# A minibinder against CheW

The target is the chemotaxis protein CheW from Halobacteroidaceae.

Target sequence: MNQLQSKGIVTDLELVIFRLNQKEYGVKVLETQEIIEMQEITRVPNVPKFIRGIINLRGQIIPTIDLKKRFNLKESKKPIEERIIIVEAEGNKVGIVVDEVIEILDLSNKQISPSVKINREINEKYLKKVFKFKDRSLILLNLTPILSPDKIKEVGLNNVQKD

Starting binder, 88 residues: MRREVYRLLLRVVESLGYEEKKRIARELSREFGIDEEFVYSELLRLQLEYLNLASDPSLSPVEKADYAAESIERVIRRLERRAREARR

A model of the two together, with the target as the first chain:
């Protein structure tokens, strides 16, 4: 879809905003397939600790990851209403567990300003942008390196084959 | 027709997966003459609103149904507004 651009209407970035601990993060709407309620996640043995397991979504086996563990973050605020966001980047479909989903924002470049602060808590490869929107600091994620490890793909494929 | 749009949005609320949601977004994009990404964003917002309503224990089934209908109507109005803005 080509972005519609007119003199009075500009939308540059459409994000799903969610919380991990005290901070707000975003992923692009076009990378988001579905937002679902928490459900039982089936554990898979011998996987990295950031892989929480798998879920069965209408017959599709989807590996799920714990973003706090993916980012080496400690639990510092109890989740209020956990959700699973089904995302896809470069063919890798994964569920990410988040503390809550806040909203979906449509943003223009006029409404955001770049942040000069460097986020030192999270490896820079996982971040696309850190910026401010009104009084909120938002961290836009780079899903490609987050979702790309061969182990995540193997978890999805192995469990589909076992049926 | 607005009734057909309402029916498509109701299907989204009733748990359609990604591929059907994309199909509906494309259909509504063509019908309203607006960008598909905007429509898809509205469909995802509708699903999030419904998910939050469904999980709220303080709401009766009647209240949930009424709020879901209001959410669908709001999406229709946003699509109509976007279509008017695109024609200017």

All structures here are computer models, and the binding outcomes are predicted from them rather than measured.

## Along the binder's third helix

We begin with L16Q+Y40D, using the starting binder as the template. L16, in a loop, grazes target E34, while Y40, on helix 3, rests against target V29 and hydrogen-bonds to the backbone of T32. The change is predicted to hurt binding badly. Neither new residue keeps a lasting contact, the binder settles differently, and its S41 loses a hydrogen bond to target D106. I suspect aspartate is too short and polar to replace the ring, though the two mutations are not separated. We keep the template.

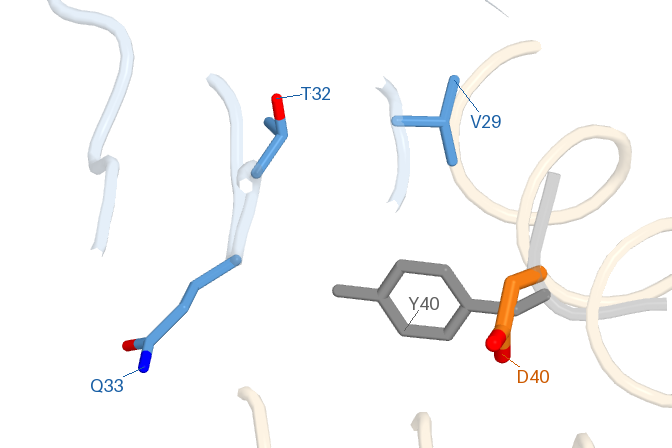
Y40D near target V29, T32 and Q33, with the old side chain in gray, the new one in orange and target residues in blue. In every panel, a dashed line is a polar contact in that particular model; the text follows the consensus of the predictions, so the two can differ.

Next is R45Y+S55W. R45 lies against target I104, hydrogen-bonds to its backbone and forms a salt bridge with D106; S55 hydrogen-bonds to target E81 and R83. In the models, the pair appears to compromise binding severely, and it is dropped. Y45 only brushes I104, W55 only brushes target E37 and R83, and the binder moves. The rings may be too bulky to settle where the polar side chains sat.

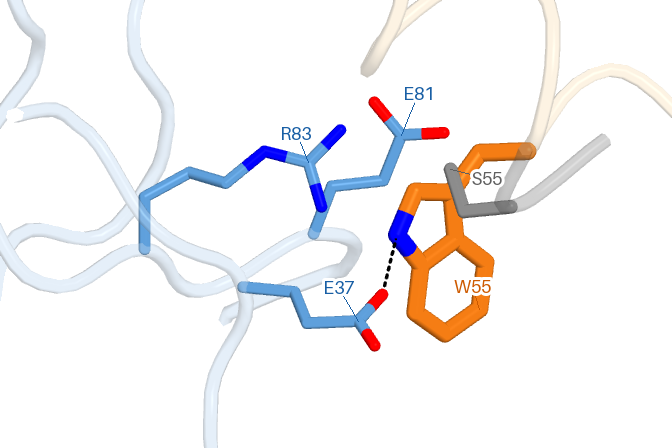
S55W with target E37, E81 and R83.

Then comes E37D+L51Y. The binder's E37 touches target L30 and sits near the similarly charged E14, while L51 nestles among target I35, I36, E37 and R83. This variant's predicted binding falls far short of the template's, and it is discarded. The model cannot place the binder reliably, so there are no contacts to interpret. Crowding by tyrosine is only a guess.

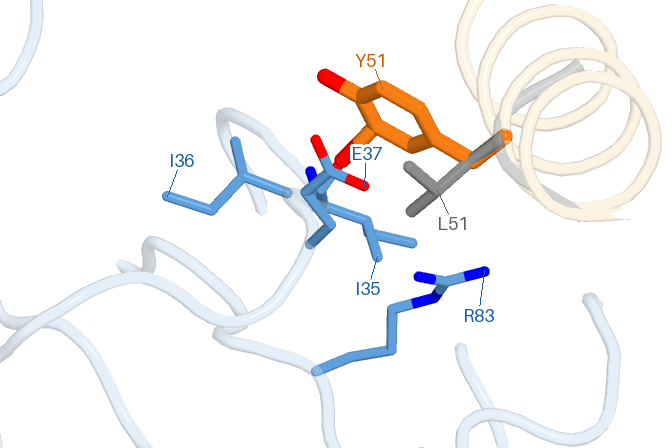
L51Y with target I35, I36, E37 and R83.

Consider E37Q alone, at that same binder position beside target L30 and E14. It tends to leave predicted binding where it was. Glutamine keeps the L30 contact and removes the negative charge, so repulsion from E14 apparently costs little. The template stays.

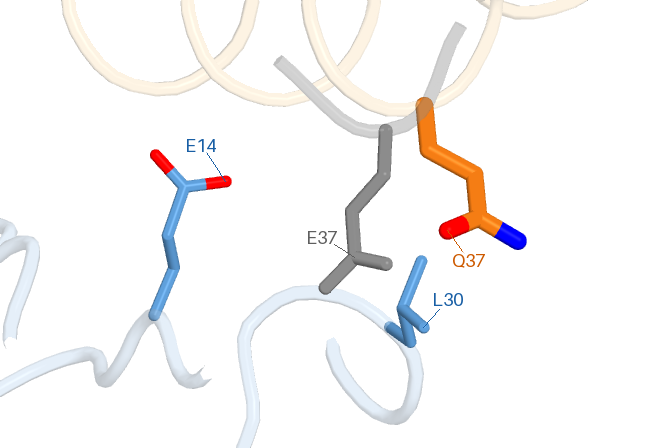
The binder's E37Q with target E14 and L30.

The next step, E37R+S41M, changes that glutamate along with the serine one turn away, which hydrogen-bonds to target D106. The computed verdict is stabilizing for binding. R37 forms a salt bridge with target E14 and still touches L30, while M41 spreads across target E14, V29, I104 and D106. The binder's E42 no longer sits near D106, and R45 gives up its salt bridge there. Both the new charge pair and methionine's long, flexible, nonpolar side chain could contribute. This becomes the template.

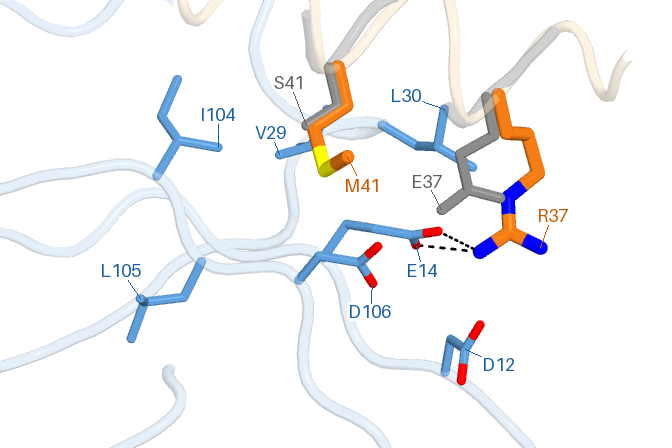
S41M+E37R with target D12, E14, V29, L30, I104, L105 and D106.

## The target's strands and the E14 edge

G17K+L48N alters a loop glycine that skims target E34 and R58, and a helix 3 leucine seated against target I35, V101 and E103. Introduced into this binder, the pair is a predicted setback and is not kept. K17 reaches R58, while N48 leaves the leucine's partners and touches target I104. Lost hydrophobic packing is a plausible cause, but so is placing lysine beside arginine.

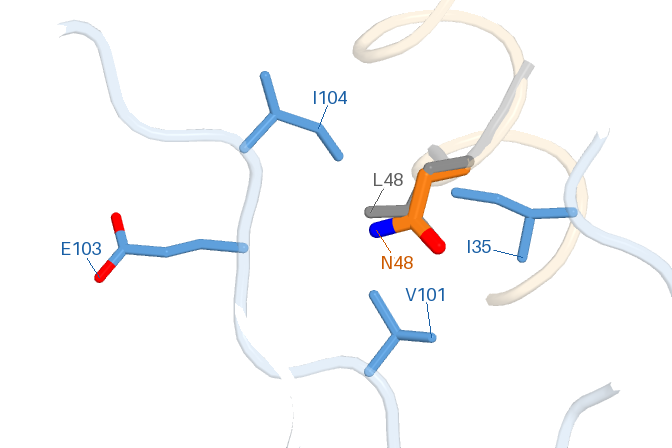
L48N with target I35, V101, E103 and I104.

L48E+N52S changes the same leucine together with N52, which hydrogen-bonds to target R83. The change is expected to hurt binding greatly. E48 still reaches target I35 and V101, but brings a charge to those nonpolar side chains, and the shorter S52 hardly reaches R83. Either could be costly, and the template stands.

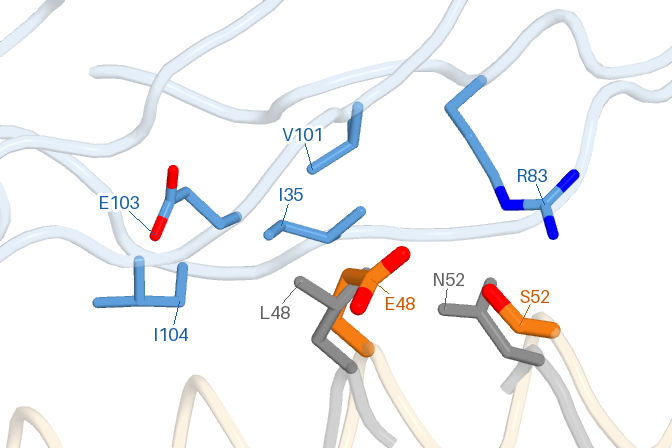
L48E+N52S with target I35, R83, V101, E103 and I104.

R37Y replaces the arginine that pairs with target E14 and leans on L30. By prediction, it appears to weaken binding, so arginine stays. Tyrosine retains L30 without the salt bridge. That loss need not be the cause, since a rigid ring may simply suit this acidic edge poorly.

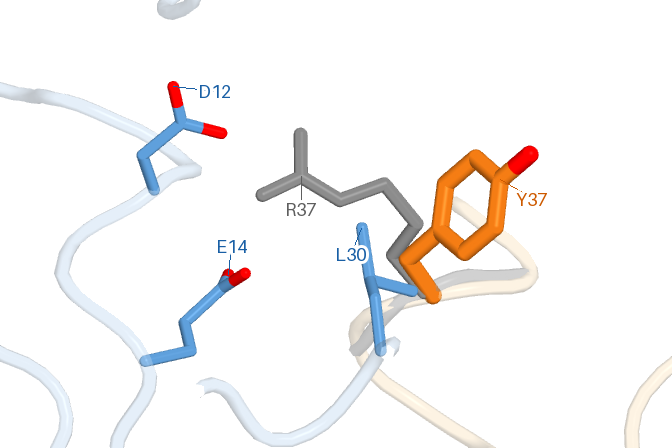
R37Y with target D12, E14 and L30.

R37M exchanges the same arginine, with its E14 and L30 contacts, for a flexible nonpolar chain. This variant's modelled binding underperforms the template's, and it is set aside. M37 touches target V29 and L30, while the binder's L44 loses target I35. Extra hydrophobic contact at 37 seems to bring no benefit, perhaps because it disturbs the seating farther along the helix.

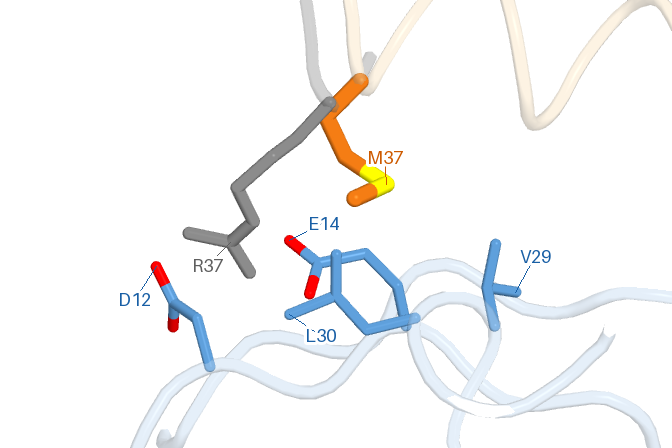
R37M with target D12, E14, V29 and L30.

Now take L44V, where the leucine lies among target V29, T32, I35 and I104. It tends to leave computed binding unchanged. Valine keeps V29 and I104, and the binder's R37 gains contact with target D12, including a backbone hydrogen bond. The remaining nonpolar packing may suffice, or the new contact may compensate. We retain leucine.

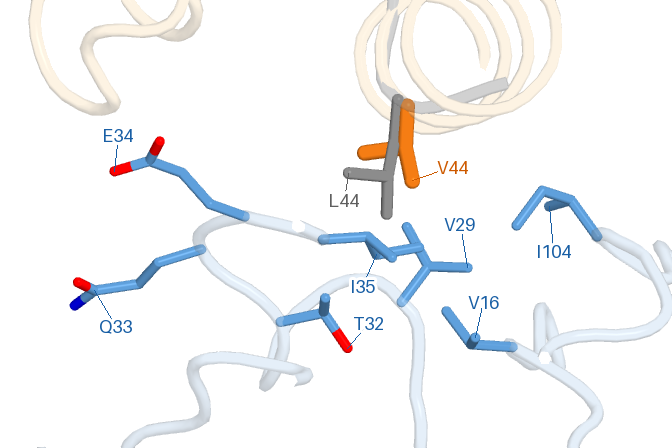
L44V with target V16, V29, T32, Q33, E34, I35 and I104.

R37H+S55Y changes both ends of the helix's binding face: the arginine at target E14 and L30, and the serine bonded to target E81 and R83. The predicted verdict is strongly destabilizing, and neither is kept. H37 touches E14 and L30 without a salt bridge, and Y55 rests on target E37 without the serine's hydrogen bonds. As with tryptophan, a ring at 55 may not fit, though it again has a companion mutation.

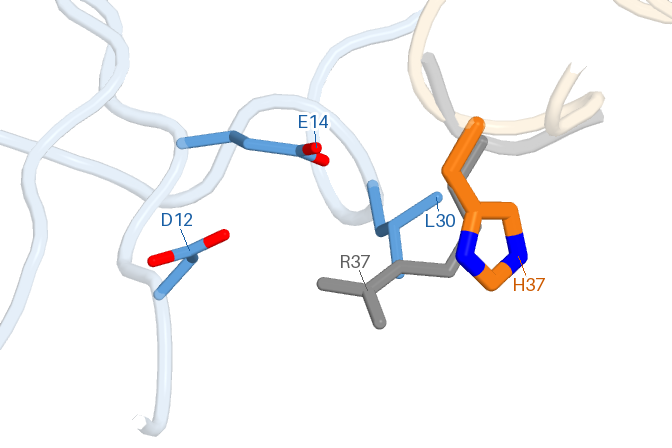
R37H with target D12, E14 and L30.

L51E+S55N replaces that serine and the leucine cradled by target I35, I36, E37 and R83. In this binder, the pair is a major setback for predicted binding. E51 loses the leucine's packing and puts a negative charge near target E37, while N55 makes only glancing contact with E37 and R83. Repulsion, lost packing and lost hydrogen bonds could all contribute. The template is unchanged.

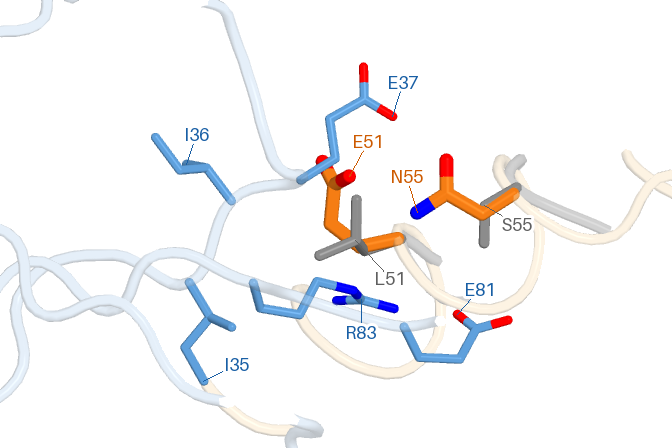
L51E+S55N with target I35, I36, E37, E81 and R83.

R37E+M41V changes the arginine paired with target E14 and the methionine spanning E14, V29, I104 and D106. The change is predicted to hurt binding sharply and is discarded. The binder's E37 keeps only L30, and V41 touches E14 and V29 but no longer I104 or D106. Valine probably lacks the reach, and its branched side chain is also less suited to a helix, but this step cannot divide the blame.

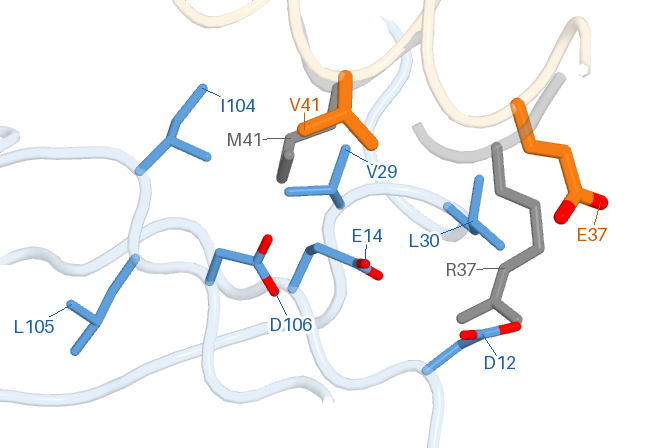
M41V+R37E with target D12, E14, V29, L30, I104, L105 and D106.

## The loop and its neighboring helices

G17T changes only the loop glycine that skims target E34 and R58. In the calculation, it appears to boost binding. Threonine lies against R58, and the binder's neighboring Y18 gains contact with E34. A small, uncharged side chain may add surface while steadying the loop. G17T joins E37R+S41M in the template.

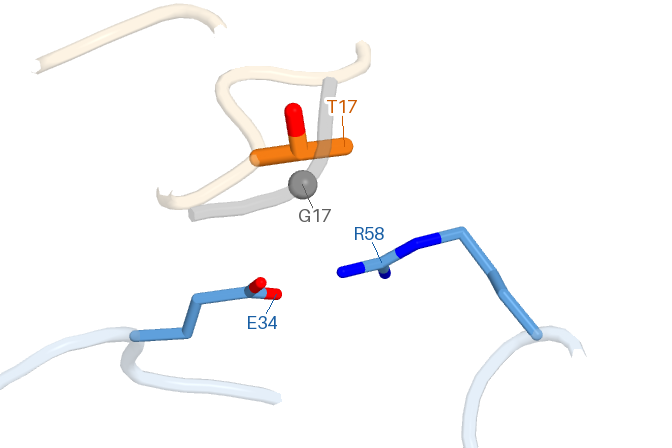
G17T with target E34 and R58.

R45L replaces an arginine that now contacts target I104 and hydrogen-bonds to its backbone. This variant's predicted binding parallels the template's, so it is not adopted. Leucine keeps the I104 packing without the hydrogen bond, and the binder's Q47 picks up target E34. The useful part of R45 may therefore be its aliphatic stem.

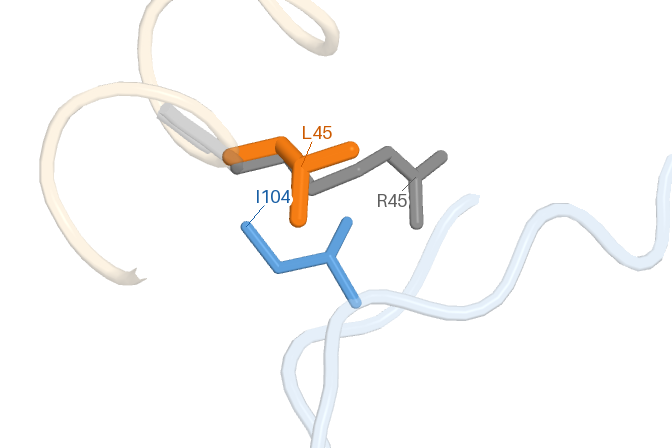
R45L with target I104.

Consider Y18R, on helix 2, where tyrosine lies against target Q33 and E34 and makes a backbone hydrogen bond to E34. It tends to worsen predicted binding by a wide margin, and tyrosine stays. Arginine touches and hydrogen-bonds to Q33 and forms a salt bridge with target E88, but loses E34 and approaches the positive K93. The new polar contacts apparently cannot replace the ring's fit.

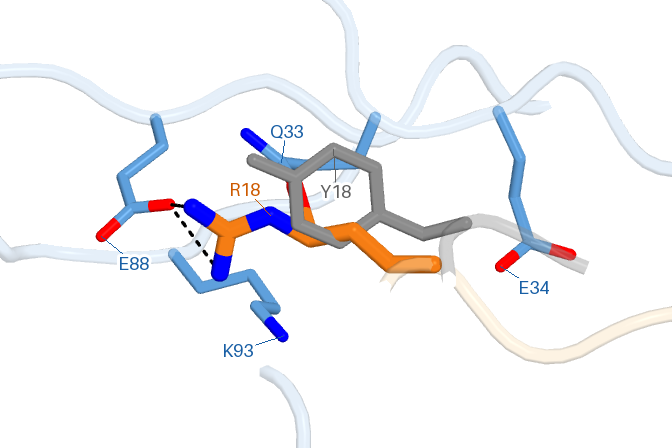
Y18R with target Q33, E34, E88 and K93.

R37E, on its own, replaces an arginine that now hydrogen-bonds to the backbone of target T11, pairs with E14 and touches L30. The computed verdict is neutral, and the template stays. Glutamate keeps only L30, so the salt bridge appears dispensable here, and its loss is not enough to explain the tyrosine and methionine results. This points toward position 41 in both earlier paired changes at 37 and 41, although T17 has since been added and 41 is never mutated alone.

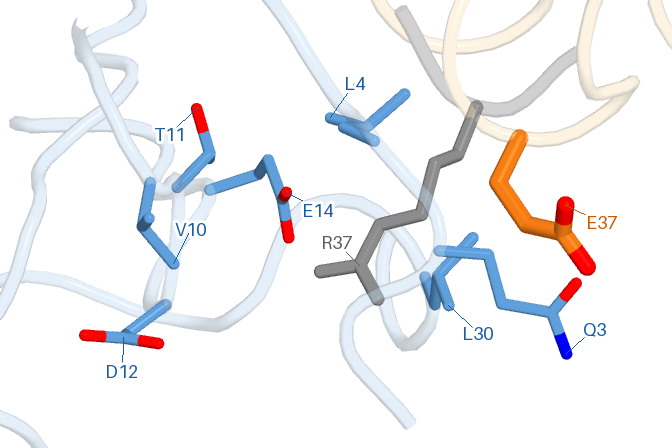
R37E with target Q3, L4, V10, T11, D12, E14 and L30.

## What CheW wants from a binder

The best design carries G17T+E37R+S41M. It is predicted to bind far better than the start, with a confidently modelled interface.

Final binder: MRREVYRLLLRVVESLTYEEKKRIARELSREFGIDERFVYMELLRLQLEYLNLASDPSLSPVEKADYAAESIERVIRRLERRAREARR

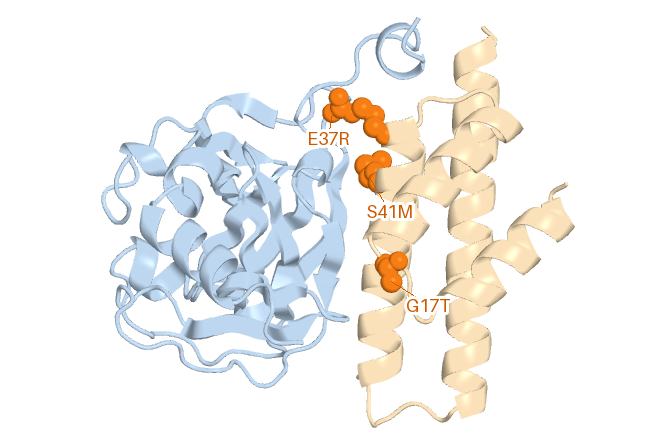
The final complex, with the target in pale blue, the binder in pale orange and side chains that differ from the start as orange spheres.

The predictions favor a helix that lays nonpolar side chains across target V29, I35, I36, V101 and I104. The binder supplies Y40, a long M41, and leucines at 44, 48 and 51. Valine is tolerated at 44, and leucine can replace arginine at 45. Variants with polar or acidic residues at 40, 48 or 51 all fare poorly, though each carries a second mutation.

At the target's R83, the models favor keeping binder N52 and S55 as hydrogen-bonding partners and avoiding bulky rings at 51 or 55, again on evidence from paired mutations. Binder position 37, beside target E14 and L30, accepts long polar side chains of either charge, while tyrosine and methionine do worse.

Beside the main helix, the predictions favor threonine over glycine at binder position 17, against target R58, and tyrosine at 18, against target Q33 and E34. Avoid trading that ring for arginine, even though it offers a new salt bridge.